Engineer: The target is a helix-turn-helix protein from Actinomycetes: MGFLVRKDFGAAVANAVTPRLVIQPYRAGGQAQYIESPVPPEPDDAPVARSLGWALEHLAEPIGVPDLARQAGLSPRTYLRHFVRATGTTPGKWLIAQRVQAALTMLETGDAPVEEIAAAAGFATPVTLRHHFGKLLQTSPSAYRRTFRECRAE

The starting design is an 85-residue minibinder: SKYLIRRVAEALREWIEENPDRPELPADSLFMVVVNLIDEVLEDEPDVAQFVQQILDIFDGFAPEPDEEEVSTEDFLKVLERLAQ

Folding the sequences together gives this model.
Amino acid sequence: MGFLVRKDFGAAVANAVTPRLVIQPYRAGGQAQYIESPVPPEPDDAPVARSLGWALEHLAEPIGVPDLARQAGLSPRTYLRHFVRATGTTPGKWLIAQRVQAALTMLETGDAPVEEIAAAAGFATPVTLRHHFGKLLQTSPSAYRRTFRECRAE
Amino acid sequence: SKYLIRRVAEALREWIEENPDRPELPADSLFMVVVNLIDEVLEDEPDVAQFVQQILDIFDGFAPEPDEEEVSTEDFLKVLERLAQ
């Protein structure tokens, strides 16, 4: 499990937008520690948590609710009900947020062009990456990388 | 909310028109169609989680388990449209 904070899944849409903005300033020493709990919220959420771990290892592949439900050993209806209760969001929105986070890490740690990053993070096209990246972080991948490199050079 | 139900109903109507050879589906298949429509239509909505729980409750009343029973896509659309008025 590579999750920052388990309670973030209970409000994942809001946390994906707000913590990502907060995380960039707080990677330089901010409040990221308030988000760092990889522990599942409750024992009854263990099947959902297991499916999330699987999804993180397969982000570059197509993933749907049936795939996640199978990993959890649940019917799709039961899975979605438990997922939404545990995370506060849908599997589709959750996957997009994780793929944006993977792209963020690649922008910070290497020189791969945005086109390669989009494919490696599981986006069908660079346009789709830019769309979701912009919505969640309110900047572009290129602008983010430039800002990140300038902050580190100082 | 009645606005969000209307948005999903409109998307389901379009899906039905685009899939005229599938007037009935197994209940779990229709459920997955609706879930995909929710993700597409409501991308920008902040309260998706609570709305998804509402749709799950509506769907459970429409098509109680077991999964293999085929259900009418048009009938579920009518349920959504009535709730959206």

Where do they meet?

Analyst: Binder helices 2 and 3 cover the target's nonpolar Val65, Leu80 and Val84. Around that patch, acidic binder residues pair with target Arg77, Arg81 and Lys135. All structures and binding effects here are computed, not measured. Each candidate carries substitutions in the incumbent, the best binder so far, and is compared with it.

Engineer: What does A49Y/D60M do? Ala49 rests against target Gly88, and Asp60 forms salt bridges with target Arg77 and Arg81.

Analyst: It is predicted to destabilize the complex greatly. No reliable pose emerges, so the cause is uncertain: tyrosine may be too bulky, and methionine cannot replace the charge.

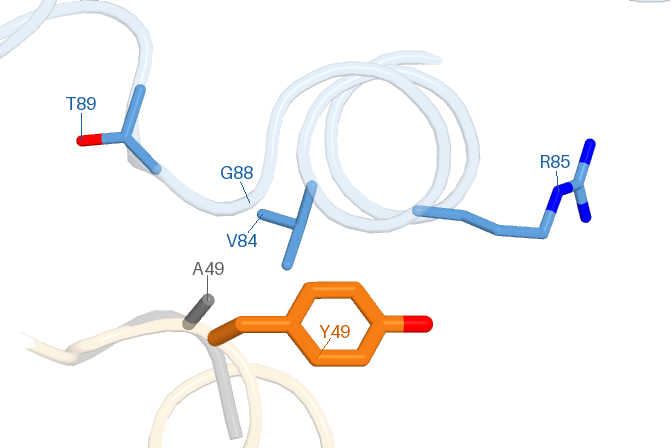
A49Y overlaid on the earlier pose near target Val84, Arg85, Gly88 and Thr89, with the old side chain gray, the new orange and the target's residues blue. Here and below, any dashes link polar atoms that lie close in one sampled model; some don't hold up in repeat predictions, and the text doesn't count them.

Engineer: And D44E/F59V? Asp44, in a loop, pairs with target Lys135, while Phe59 lies against target Arg77.

Analyst: Predicted affinity decreases sharply. Neither new residue holds a contact, and binder Asp28 and Val52 lose their contacts with target Arg77 and Leu80, respectively. Valine probably lacks the ring's reach, though either substitution could be responsible.

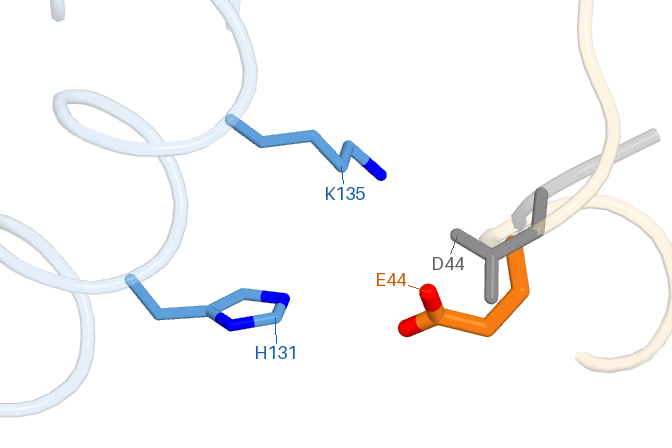
D44E beside target His131 and Lys135.

Engineer: In R22E/D39F, Arg22 has no steady target partner, and Asp39 hydrogen-bonds to target Thr90. How does it fare?

Analyst: It scores far below the incumbent. Phe39 meets Thr90 but cannot keep the hydrogen bond, and binder Glu43 loses contacts with target Lys93, His131 and Lys135. The ring may displace the neighboring loop.

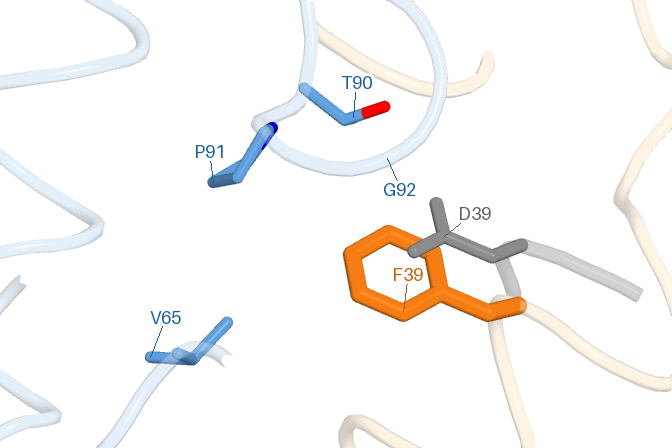
D39F among target Val65, Thr90, Pro91 and Gly92.

Engineer: What about V35R/E65A? Val35, on helix 2, contacts target Leu80, and the binder's loop residue Glu65 grazes target Arg77.

Analyst: Predicted binding is much weaker, with no dependable pose. A long, positive side chain plausibly fits poorly on a nonpolar patch bordered by arginines, but its effect is not isolated.

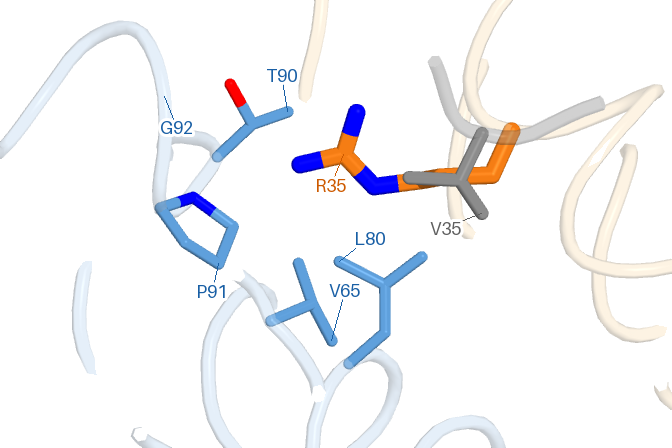
V35R near target Val65, Leu80 and Thr90.

Engineer: F59T/E65Q replaces both the ring lying on target Arg77 and the glutamate brushing it. What follows?

Analyst: The candidate is predicted to bind more weakly. Thr59 hardly reaches Arg77, and Gln65 has no lasting contact. As with valine, a small residue at 59 seems to cover the arginine poorly.

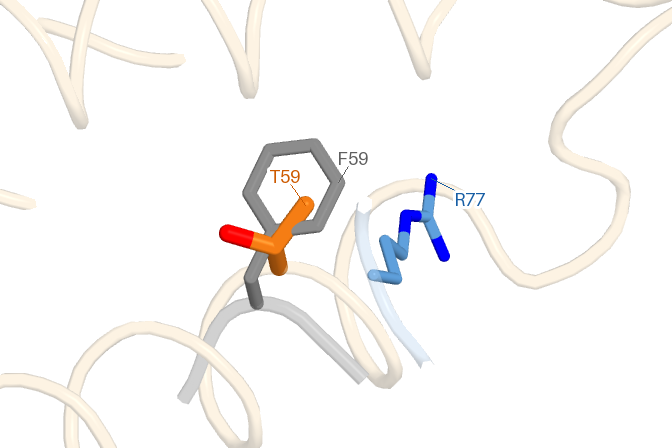
F59T beside target Arg77.

Engineer: And Q53D/E65K? Gln53 hydrogen-bonds to the backbone of target Arg81 and leans on target Val84; Glu65 skims target Arg77.

Analyst: Predicted affinity is essentially unchanged, so the incumbent stays. Asp53 gains a salt bridge with Arg81, perhaps offsetting the lost contacts. Lys65 only grazes Arg77, which may be why reversing its charge is tolerated.

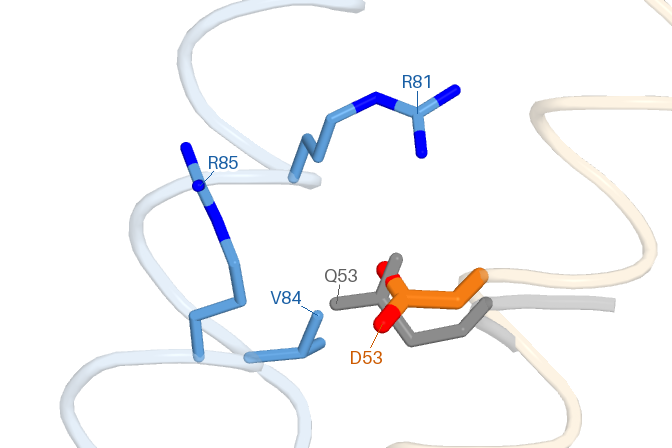
Q53D with target Arg81, Val84 and Arg85.

Engineer: V35Q/D57Q alters the valine on target Leu80 and an aspartate paired with target Arg81. How does it compare?

Analyst: It scores about level and is not kept. Gln35 still contacts Leu80, and binder Phe31 gains target Pro76. The salt bridges from binder positions 57 and 28 disappear, as does Gln53's hydrogen bond; the contacts do not clearly explain why that costs so little.

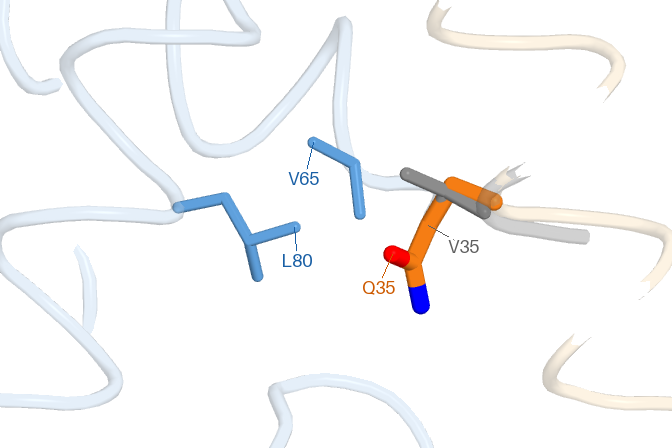
V35Q near target Val65 and Leu80.

Engineer: What of D60E/E65Q? Asp60 bridges target Arg77 and Arg81, with Glu65 at the fringe of Arg77.

Analyst: Predicted binding is about the same, and the starting design remains the incumbent. Glu60 pairs only with Arg81, while Gln65 makes a backbone hydrogen bond with Arg77, possibly in compensation. Tolerance of E65Q here points toward F59T as the earlier liability.

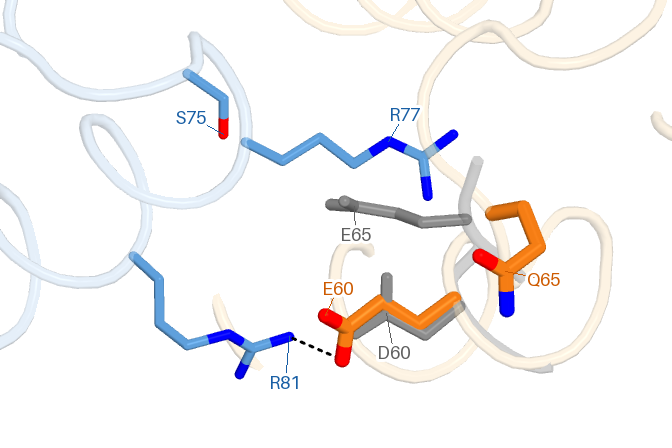
D60E/E65Q with target Ser75, Arg77 and Arg81.

Engineer: And Q53D/L56D? Gln53 contacts target Arg81 and Val84, and Leu56, one helical turn along, covers target Leu80 and Arg81.

Analyst: Predicted affinity decreases. Asp56 forms salt bridges with target Arg77 and Arg81, but Asp53 merely brushes Val84, and binder Asp28, Val52 and Ala63 lose contacts. Since Q53D is tolerated in another pairing, the likely lesson is that charge pairs cannot replace leucine's nonpolar cover.

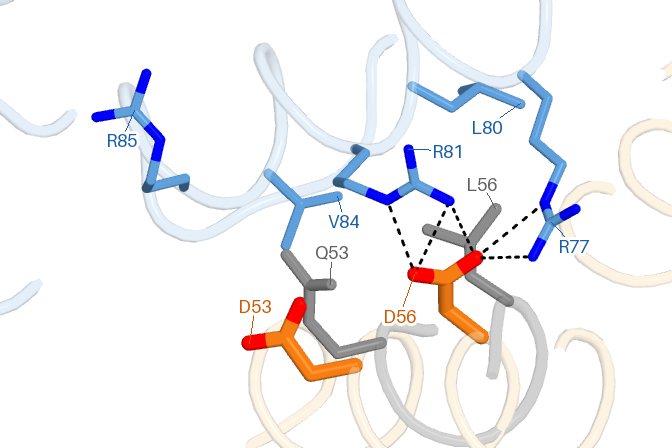
Q53D/L56D with target Arg77, Leu80, Arg81 and Val84.

Engineer: R22E/Q53L changes Arg22, which lacks a target partner, and the glutamine on target Arg81 and Val84. What happens?

Analyst: It is predicted to bind more tightly and becomes the incumbent. Leu53 spreads across target Arg81, Val84 and Arg85, and binder Glu65 now hydrogen-bonds to target Ser75 and pairs with target Arg77. Leucine probably suits the valine and the arginines' hydrocarbon stems. Glu22 makes no steady contact, and its presence here suggests D39F drives the earlier loss.

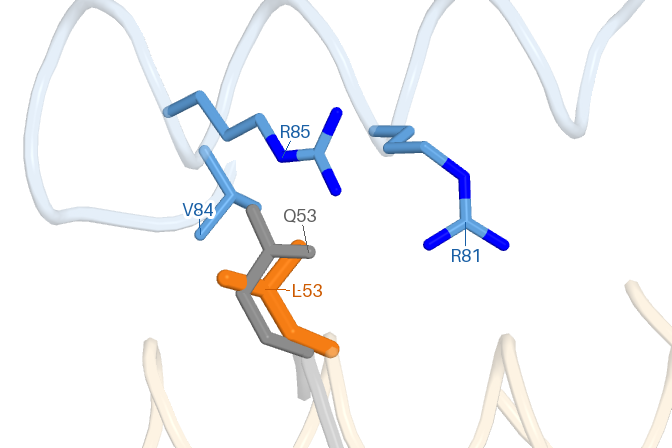
Q53L with target Arg81, Val84 and Arg85.

Engineer: What about L53M/D67E? Leu53 has those three partners, and loop residue Asp67 grazes target Arg77.

Analyst: It scores below the incumbent. Met53 keeps the same partners, but Glu67 has none, and binder Glu65 lets go of target Ser75 and Arg77. Either methionine's flexibility or a disturbed loop could account for it.

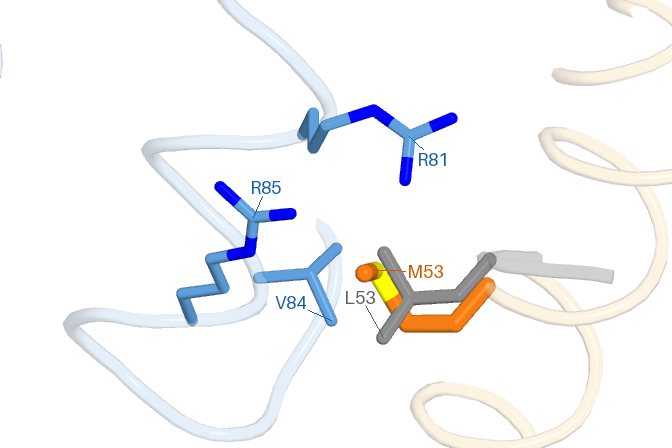
L53M with target Arg81, Val84 and Arg85.

Engineer: And M32F/A63Y? Met32 sits on target Val65 and Pro66, and Ala63 has a backbone hydrogen bond with target Arg77.

Analyst: Predicted binding is weaker. Phe32 keeps both partners and adds target Pro76, while Tyr63 retains the backbone bond. These contacts leave the decline unexplained.

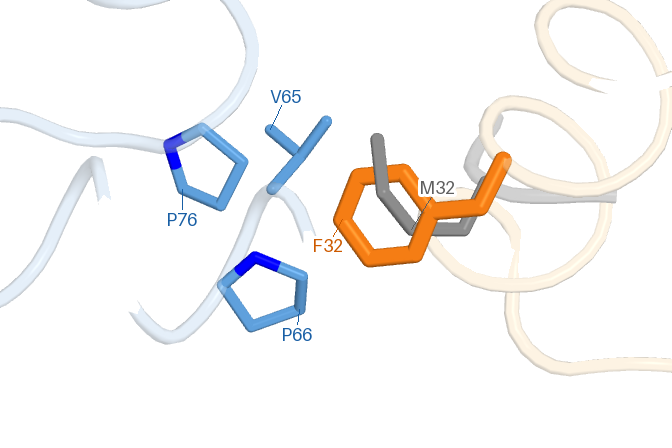
M32F near target Val65, Pro66 and Pro76.

Engineer: In A49N/L56E, Ala49 now adjoins target Thr89, and Leu56 covers target Arg77, Leu80 and Arg81. What is the result?

Analyst: The pair is predicted to destabilize the complex severely, and no trustworthy pose is found. It echoes the earlier changes at both positions, suggesting little room at 49 and a poor setting for an acid at 56.

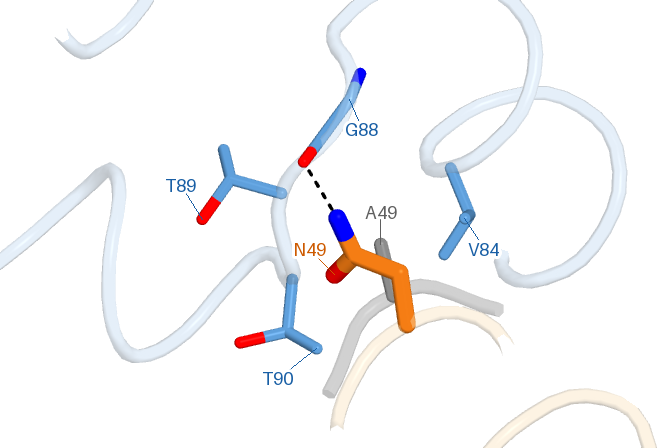
A49N near target Val84, Gly88, Thr89 and Thr90.

Engineer: How about V48Q/V52L? These helix 3 valines touch target Lys93 and Leu80, respectively.

Analyst: Predicted affinity increases, and both substitutions carry forward. Gln48 lies against target Thr90, Leu52 contacts Leu80, and the backbone hydrogen bond with Lys93 passes from binder Glu43 to Glu45. Binder Leu53 loses target Arg85. The longer side chains may fill the interface better, though neither can take sole credit.

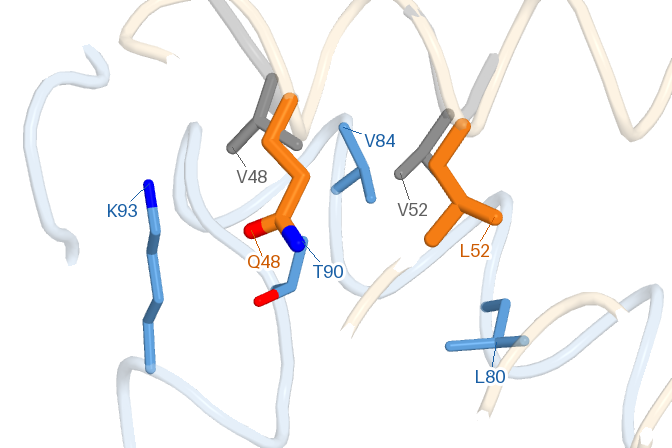
V48Q/V52L with target Leu80, Val84, Thr90 and Lys93.

Engineer: And P46Y/L53Q? Loop residue Pro46 has no stable target contact, and Leu53 rests on target Arg81 and Val84.

Analyst: It is predicted to bind far more weakly. Tyr46 finds no partner, Gln53 only skims Arg81 and Val84, and binder Asp28 loses its salt bridge. That supports leucine at 53, although removing proline may also loosen the loop.

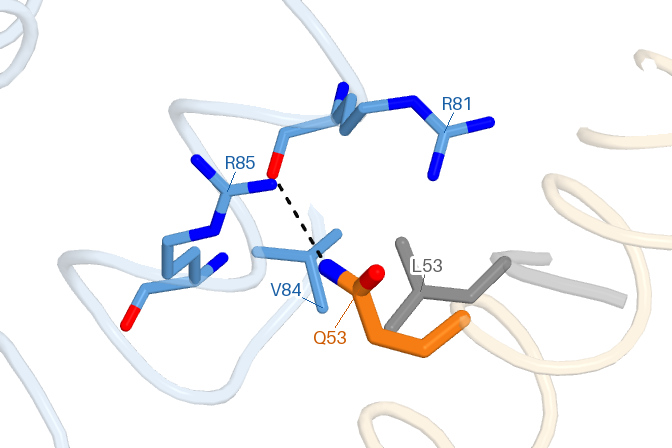
L53Q with target Arg81, Val84 and Arg85.

Engineer: What does V35H/G61S do? Val35 contacts target Leu80, while Gly61, late in helix 3, has no steady partner.

Analyst: It is predicted to stabilize the complex and becomes the incumbent. His35 still meets Leu80 and Ser61 stays unpartnered, so the contacts offer no explanation. Histidine might cover more surface, or serine might steady the helix.

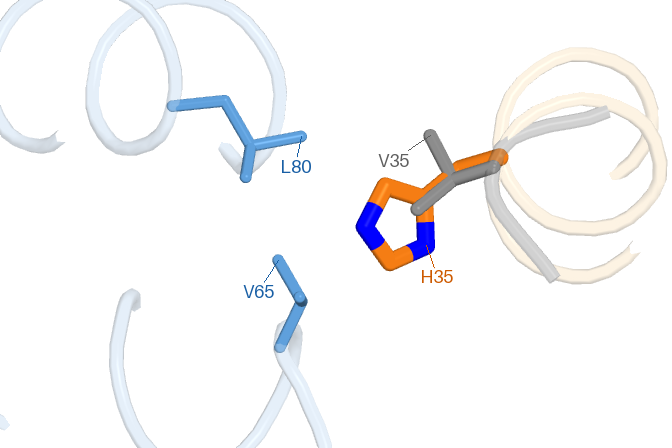
V35H near target Val65 and Leu80.

Engineer: And A27S/D28N? On helix 2, Ala27 brushes target Arg77 and Asp28 forms a salt bridge with it.

Analyst: Predicted affinity decreases steeply, leaving no credible pose. Losing the charge is a plausible cause, but an earlier candidate loses that bridge at no evident cost, so serine may contribute too.

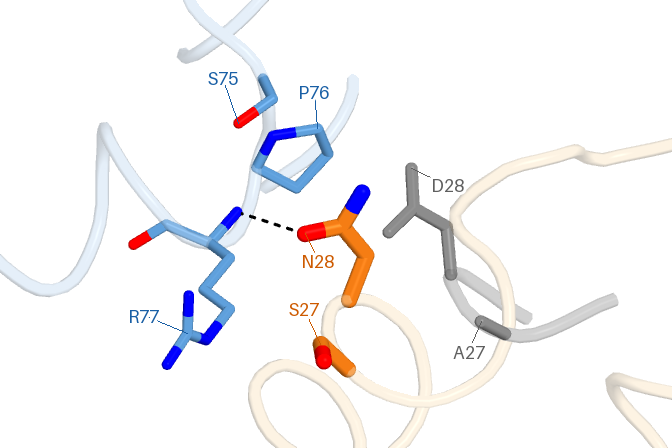
A27S/D28N with target Ser75, Pro76 and Arg77.

Engineer: What about E43R/Q50K? Glu43 pairs with target Lys135, and Gln50 lightly touches target Val84.

Analyst: It scores far below the incumbent. The binder adopts a different pose, with Arg43 unpartnered and Lys50 grazing target Val127. Added positive charge is probably repelled by this basic site.

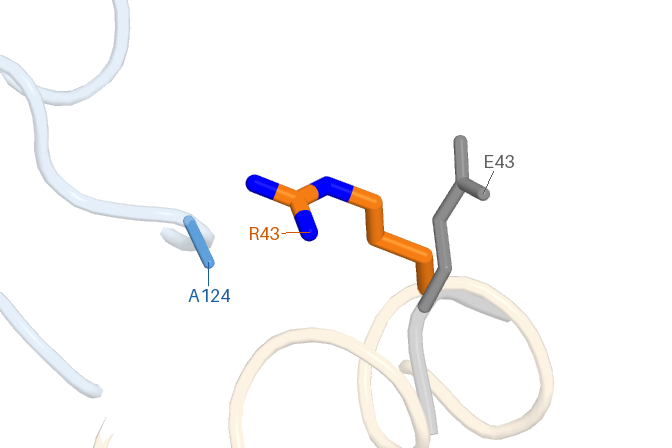
E43R near target Ala124, with the old binder overlaid on the new pose.

Engineer: Which design is best overall?

Analyst: The one carrying R22E/V35H/V48Q/V52L/Q53L/G61S, whose predicted binding is far stronger than the starting design's: SKYLIRRVAEALREWIEENPDEPELPADSLFMVVHNLIDEVLEDEPDQAQFLLQILDIFDSFAPEPDEEEVSTEDFLKVLERLAQ

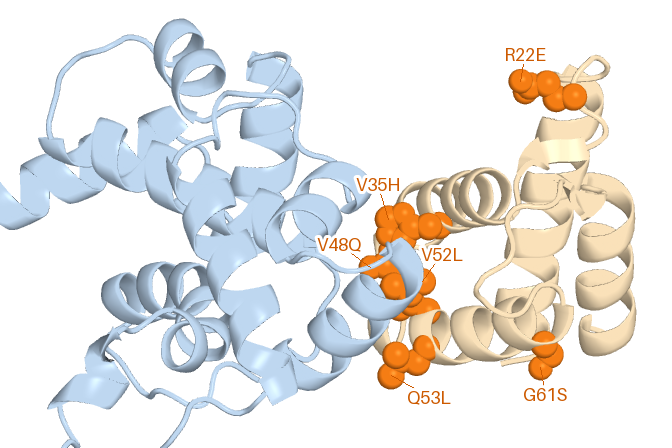
The final complex, with the target pale blue, the binder pale orange and side chains that differ from the start as orange spheres.

Engineer: What does this target want from a binder?

Analyst: The predictions favor a largely nonpolar center ringed by acids. Binder Phe31, Leu53, Leu56 and Phe59 together cover target Arg77, Leu80, Arg81 and Val84, while binder Met32 meets target Val65. At the rim, binder Asp28, Asp57, Asp60 and Glu65 pair with the two arginines, and Glu43 and Asp44 with target Lys135, though not every bridge appears essential. Binder His35, Gln48 and Leu52 are favored too, each as part of a double substitution, and position 49 seems best kept small.

The predictions disfavor acids at 56, smaller residues at 59, larger ones at 49, phenylalanine at 39, and positive charge at 35 or at 43 and 50 together. Because the substitutions come in pairs, each of these preferences remains an inference.